User: This 66-residue minibinder is designed against a bacterial cytidine deaminase.

Starting design: SLLRMFRKLAEIKIKSMKNPKLRQQLKDMVDQIFKEAADAGDLKTDAGIVKTYDRIKAALDEVPAQ

Target: MIAIARDTLRILEDAARTASRNAYAPYSNFPVGAALLAEDGEVYVGCNVENASFGLTACAERCAVYAAVSEGRGRGDFAALLIFVPGDVCHAPCGACRQVLSEFLLPHTPVYSACGTGEIVAWTMDELLPDSFELPVSGAE

Modelled complex:
């Protein structure tokens, strides 16, 4: 795992925390923010957007990935992801979101979780979802 | 680059403000801080970039709740 610089980590935490304030989380009361860093220094943010039909809820990190892809980013363009969660436990991304992230983040890409205590926990993408589900890219052999 | 990340963070914080008048005032203030830093040559080094961000963060943190 290649750790990102401290100033960069502070920026991602602040961006994710700021984004979490916009979360639509009336059902869980668990506002989460995410900041996704591209290799060139661009930052994309997201927050969780819940739905009364829980299967339609979008997590913060998924929203951040969608924002980045909508601006032309693809697999391998990302240097790090950080999520900000409320409370005093730095929760990892949920299983569905790990699958979403694994589509775009390379195995060694660091993923951070920050929480209300100021603590930050880190994983690589490969540690979060080893042997992720994959399909062949069209035209590849 | 560090400068691109700090510029983006400032934009994220400004866009999170609900009040359009406050948002415009903060944008103008941040633009002025970056202009002053550029004129002073501060944006050419990582140390100067961090100093500039600290000014911006202090200014944004003085604003009431988002």
């Amino acid at each position: 795992m290649i750790a990102i610089a401290r100033d960069t980590l502070r920026i991602l935490e602040d961006a994710a925390r700021t984004a979490s304030r916009n979360a639509y989380a009336p059902y869980s009361n668990f506002p989460v923010g995410a900041a996704l860093l591209a290799e060139d220094g661009e930052v994309y943010v997201g927050c969780n957007v819940e739905n009364a039909s829980f299967g339609l809820t979008a997590c913060a990190e998924r929203c951040a990935v969608y924002a980045a892809v909508s601006e032309g980013r693809g697999r391998g363009d990302f240097a790090a992801l950080l999520i900000f969660v409320p409370g005093d436990v730095c929760h990892a991304p949920c299983g569905a979101c790990r699958q979403v992230l694994s589509e775009f983040l390379l195995p060694h890409t660091p993923v951070y979780s920050a929480c209300g205590t100021g603590e930050i926990v880190a994983w690589t993408m490969d540690e979060l979802l080893p042997d992720s589900f994959e399909l062949p890219v069209s035209g590849a052999e | 680059s560090l400068l691109r990340m700090f510029r983006k963070l400032a934009e994220i914080k400004i866009k999170s403000m609900k009040n359009p008048k406050l948002r415009q005032q903060l944008k103008d203030m941040v633009d002025q801080i970056f202009k002053e830093a550029a004129d002073a040559g501060d944006l050419k080094t990582d140390a100067g970039i961090v100093k500039t961000y600290d000014r911006i963060k202090a200014a944004l943190d003085e604003v009431p709740a988002q």

How does it sit?

Expert: The structures are modelled, and any gain, loss or preservation of binding is computed rather than measured. On the binder's first helix, Met5, Phe6, Leu9 and Ile12 cover a patch including target Ile11, Ala15, Leu37 and Val45. Binder Arg4, Lys8 and Lys13 form salt bridges with target Asp40, Glu42 and Asp14, respectively. From the binder's third helix, Tyr53 hydrogen-bonds to that same Asp14.

User: What does Ile12Trp do?

Expert: Ile12 rests against target Thr18 and Val45. Predicted binding is weaker with tryptophan, so the start remains the running best. The mutant cannot be placed reliably; perhaps the ring is too large.

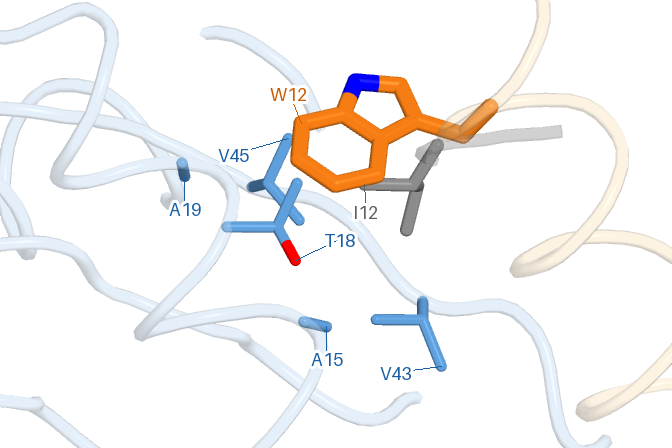
Ile12Trp, with the old side chain gray, the new one orange, and target residues, including Thr18 and Val45, blue. These views use one predicted model apiece and draw its polar contacts as dashes; the text follows the consensus of the predictions, so the two can differ.

User: And Leu9Val?

Expert: Leu9 touches target Ile11, Asp14 and Ala15. The mutant outperforms in silico and becomes the running best. Valine keeps Ile11 and Ala15, while binder Met5 gains target Leu12 and a backbone hydrogen bond to Gly41. Binder Ile12 loses target Thr18. A shorter side chain may let the helix settle closer.

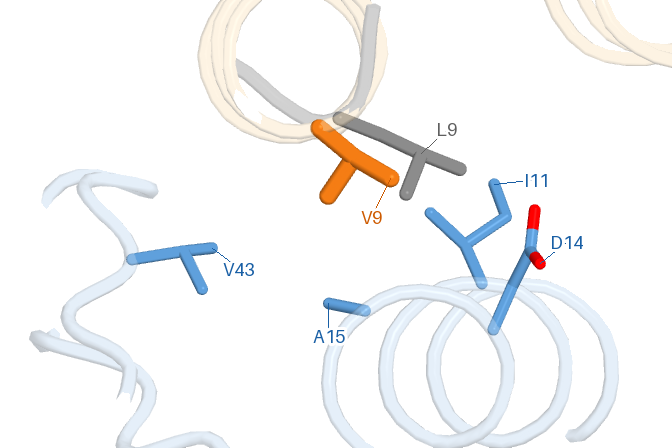
Leu9Val beside target Ile11, Asp14 and Ala15.

User: What about Lys13Phe?

Expert: Lys13 lies against target Asp14 and Thr18, pairing with the aspartate's charge. Predicted binding is much stronger, and the change is kept. Phenylalanine touches both residues, binder Ile12 regains Thr18, and binder Lys57 now bridges to Asp14. The ring probably covers this surface better while another lysine meets the charge.

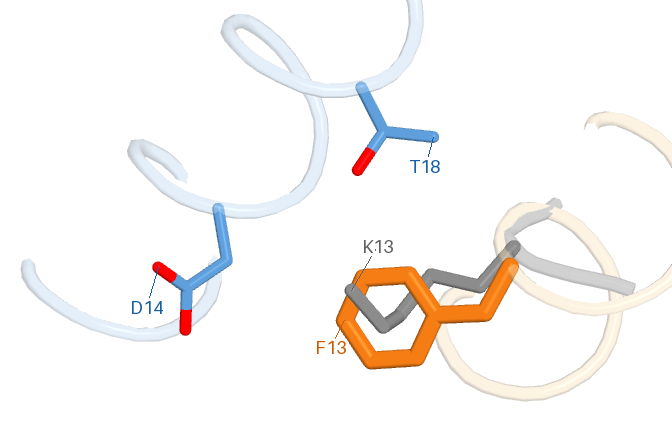
Lys13Phe beside target Asp14 and Thr18.

User: How does Arg4Trp fare?

Expert: Arg4 touches target Gly41 and forms salt bridges with Asp40 and Glu42, though near the target's like-charged Arg73. The mutant is inferior by the score. Tryptophan keeps Gly41 and hydrogen-bonds to Glu42, but a bulky, mostly nonpolar ring may suit this acidic edge poorly.

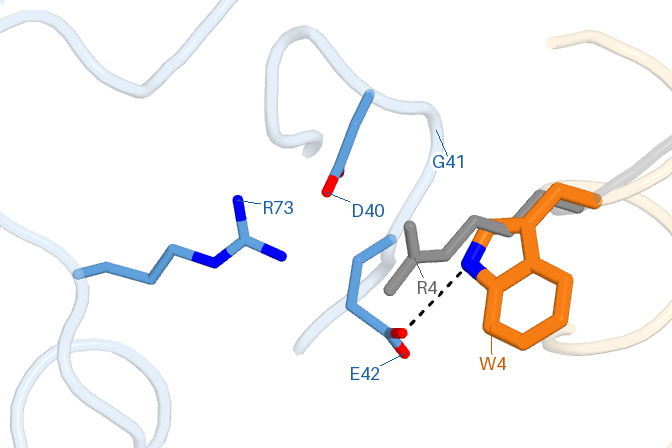
Arg4Trp near target Asp40, Gly41, Glu42 and Arg73.

User: And Val9Phe?

Expert: Val9 sits on target Ile11 and Ala15. The change is predicted to be deleterious. The ring trades Ile11 for target Asp14, which binder Phe13 loses. Despite contacts gained elsewhere, bulk here seems to disturb the neighboring packing.

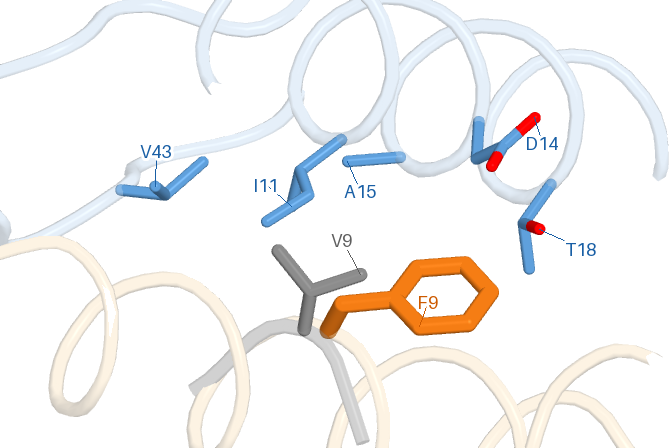
Val9Phe beside target Ile11, Asp14 and Ala15.

User: What happens with Tyr53Ile/Lys57Val, on the third helix?

Expert: Tyr53 touches target Ile11 and hydrogen-bonds to Asp14, with which binder Lys57 forms a salt bridge. Predicted binding is far weaker, and no dependable pose emerges. Removing two polar partners of Asp14 may be responsible, though this mutant cannot apportion the loss.

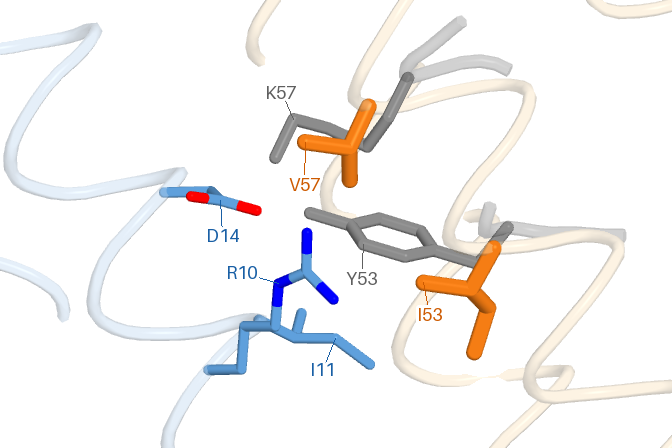
Tyr53Ile/Lys57Val near target Arg10, Ile11 and Asp14.

User: And Val50Leu?

Expert: Val50, also on the third helix, touches target Asp7. The change is predicted to be neutral, so valine stays. Leucine makes the same contact, its extra carbon apparently adding little.

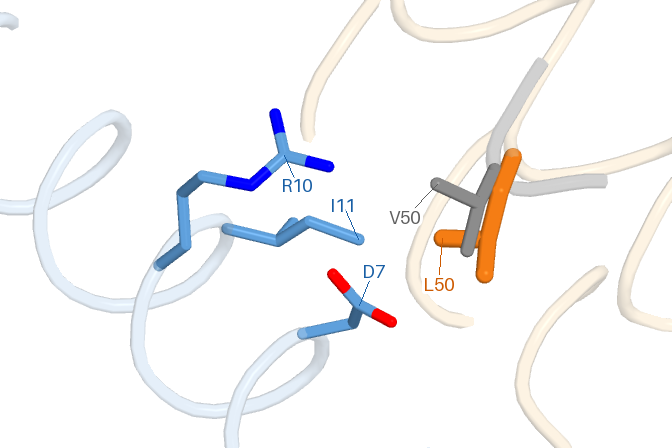
Val50Leu near target Asp7, Arg10 and Ile11.

User: What about Val50Arg, at that same contact with target Asp7?

Expert: It underperforms badly in silico. Arginine forms a salt bridge with Asp7, but the one between binder Asp54 and target Arg10 disappears. The long, positive side chain may disrupt an existing network of charges.

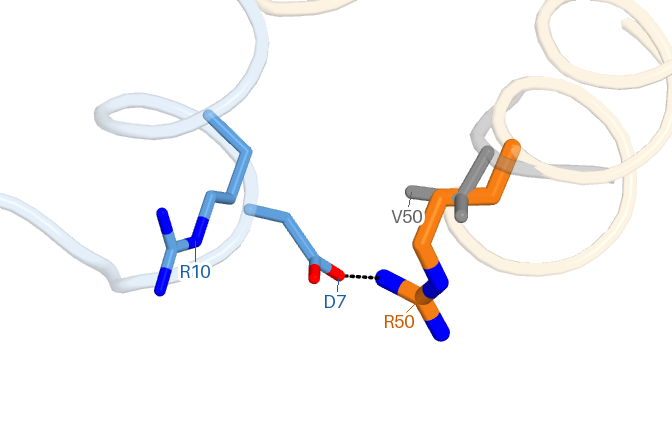
Val50Arg beside target Asp7 and Arg10.

User: How does Phe13Ile compare?

Expert: Phe13 spans target Asp14 and Thr18. With isoleucine, predicted binding is weaker. Only the Thr18 contact survives, suggesting that the smaller, branched side chain lacks the ring's reach.

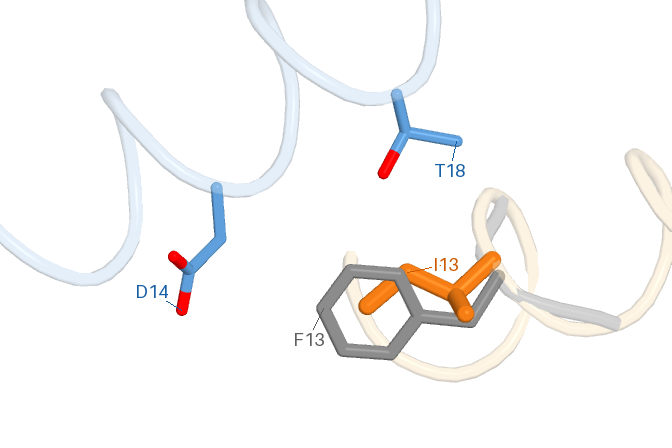
Phe13Ile beside target Asp14 and Thr18.

User: And Arg4Lys?

Expert: Arg4 pairs with target Asp40 and Glu42. The mutant is about level by the score, and arginine stays. Lysine bridges to Asp40 and still touches Glu42, which appears sufficient.

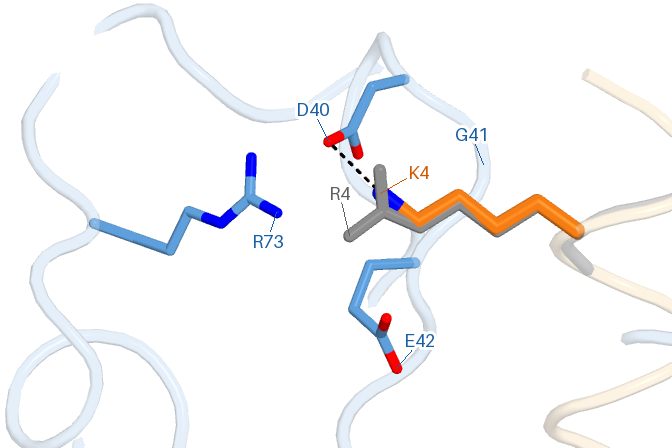
Arg4Lys near target Asp40, Gly41 and Glu42.

User: What does Arg4Phe/Ser16Asn do?

Expert: Arg4 has those two salt bridges, while Ser16, further along the first helix, grazes target Thr18 and Asn22. Together the changes are predicted to be deleterious. Asn16 touches Thr18 and hydrogen-bonds to Asn22. Phe4 lies against the acidic edge without pairing, and backbone hydrogen bonds to target Asp40 and Gly41 vanish. The resemblance to Arg4Trp points toward phenylalanine, but neither change is isolated.

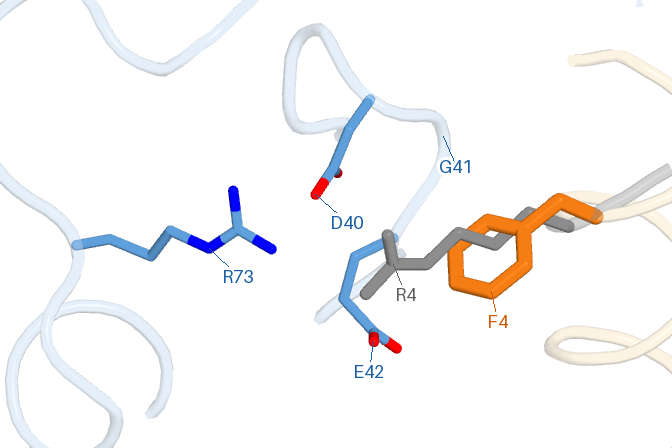
Arg4Phe near target Asp40, Gly41 and Glu42.

User: And Phe6Val/Leu60Tyr?

Expert: In the running best, neither Phe6 on the first helix nor Leu60 on the third steadily touches the target. The mutant is far superior by the score, and both changes carry forward. Tyr60 hydrogen-bonds to target Thr18 and Arg21 and leans on the latter, while Val6 just brushes target Ile11. Binder Lys57 loses its salt bridge. Tyrosine plausibly extends the interface, but the smaller residue at position 6 may also matter.

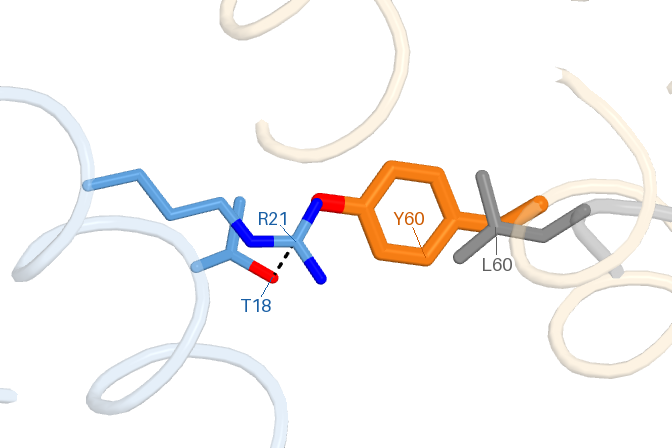
Leu60Tyr beside target Thr18 and Arg21.

User: What about Tyr53Ile alone?

Expert: Tyr53 contacts target Ile11 and Asp14, hydrogen-bonding to the latter. Predicted binding weakens. Isoleucine retains only Ile11, and binder Tyr60 loses its bond to target Thr18, so Tyr53 may help position the third helix.

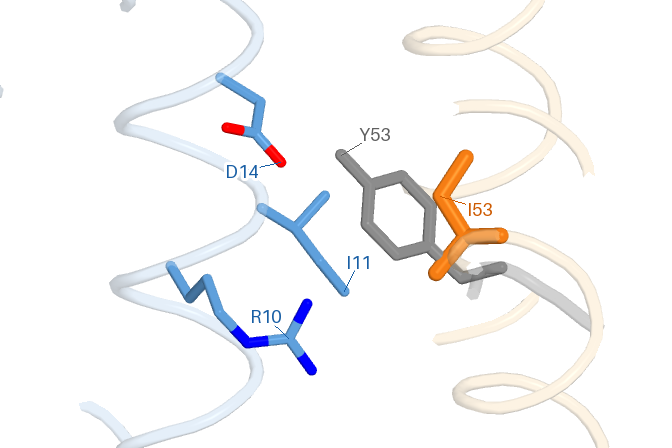
Tyr53Ile near target Arg10, Ile11 and Asp14.

User: And Tyr60Gln?

Expert: Tyr60 bonds to target Thr18 and Arg21. The mutant performs about equally in silico, and tyrosine stays. Glutamine keeps the Thr18 hydrogen bond but not the Arg21 contacts, suggesting that those are dispensable.

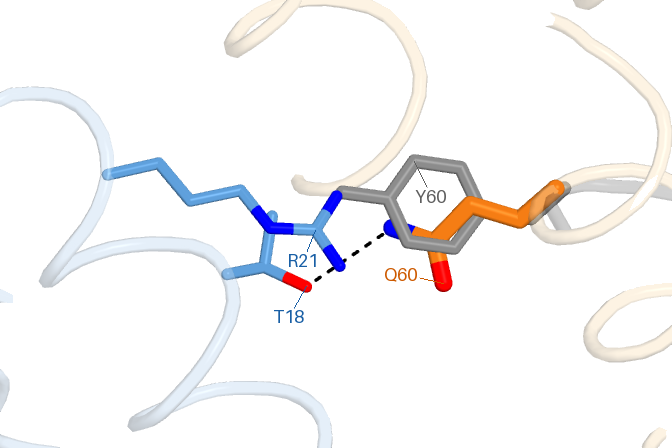
Tyr60Gln beside target Thr18 and Arg21.

User: How does Arg4His fare?

Expert: Arg4 still bridges to target Asp40 and Glu42. Predicted binding is essentially unchanged, and the running best stands. Histidine touches target Gly41 and hydrogen-bonds to Glu42, so a compact polar residue apparently serves without a salt bridge.

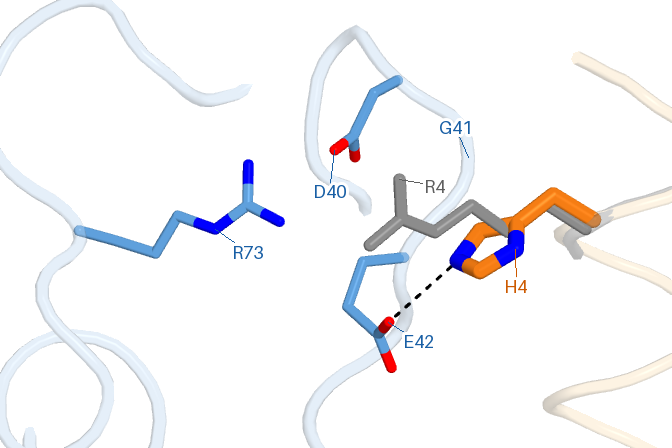
Arg4His near target Asp40, Gly41 and Glu42.

User: And Lys18Ala?

Expert: Lys18, in a binder loop, skims target Asn22. The change is predicted to be neutral and is not kept. Alanine makes no lasting contact, and the lysine's probably contributes little.

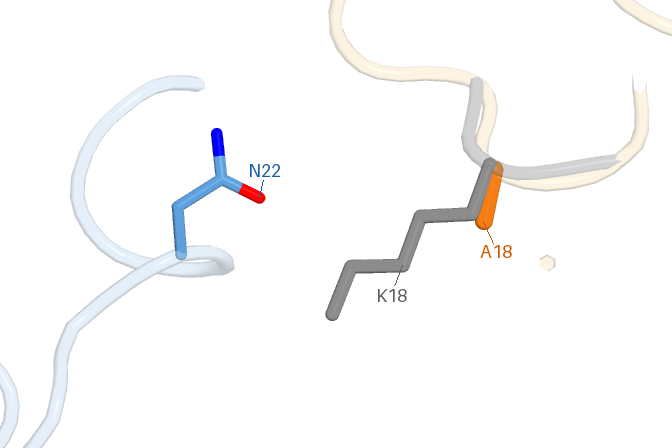
Lys18Ala near target Asn22.

User: What happens with Phe13Arg/Lys18Ser?

Expert: Phe13 covers target Asp14 and Thr18, and Lys18 only just reaches target Asn22. This mutant underperforms in silico. Binder Arg13 and Lys57 both bridge to Asp14, but the ring's packing and binder Tyr60's bond to Thr18 are lost. Ser18 has no stable contact. Since alanine is tolerated there, position 13 is the likelier cause.

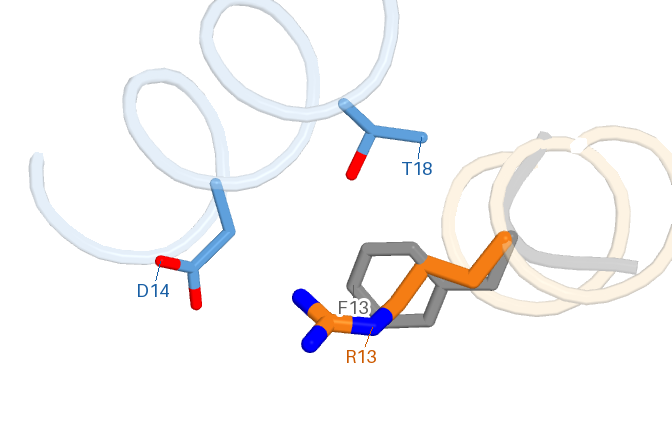
Phe13Arg beside target Asp14 and Thr18.

User: And Lys15Arg/Lys21Ala?

Expert: These lysines, on the binder's first and second helices, have no consistent target contact. By the score, the mutant roughly ties the running best, which stays. Neither replacement engages the target, probably explaining the result.

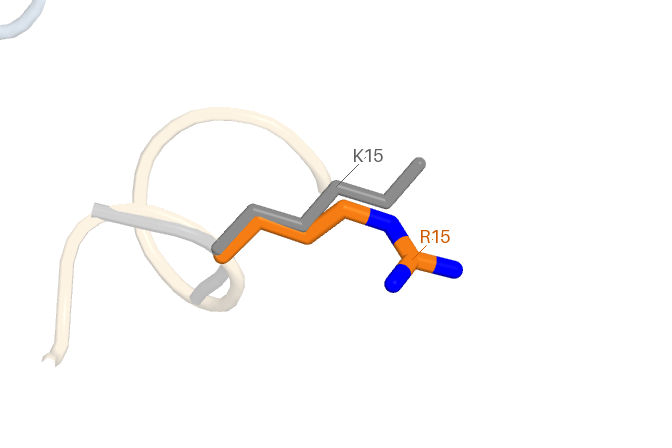
Lys15Arg, with no target residue close enough to draw.

User: Which design is best overall, and what does this target want?

Expert: The best carries Phe6Val/Leu9Val/Lys13Phe/Leu60Tyr, with a confidently modelled interface and far stronger predicted binding than the start.

Its sequence: SLLRMVRKVAEIFIKSMKNPKLRQQLKDMVDQIFKEAADAGDLKTDAGIVKTYDRIKAAYDEVPAQ

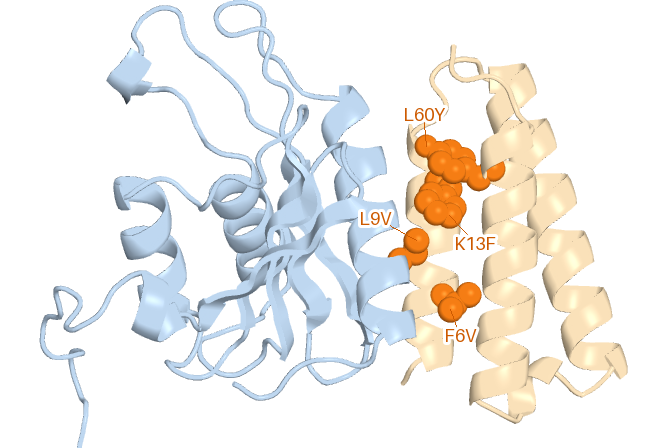
The final complex, with the target pale blue, the binder pale orange, and side chains that differ from the start as orange spheres.

The predictions favor a closely fitted nonpolar face on the binder's first helix: Met5 among target Ile11, Leu12, Leu37 and Val43, a small Val9 over target Ile11 and Ala15, Ile12 against target Val43 and Val45, and an aromatic Phe13 across target Asp14 and Thr18.

Around that face, they favor polar partners. Arginine, lysine or histidine at binder position 4 joins Lys8 at the target's acidic edge. On the third helix, Tyr53 bonds to target Asp14, Asp54 pairs with target Arg10, and tyrosine or glutamine at position 60 reaches target Thr18.

They disfavor large nonpolar rings at binder positions 4, 9 and 12, arginine at 50, and giving up the rings at 13 or 53. An added salt bridge brings no predicted gain here when existing packing or charge pairs are lost with it.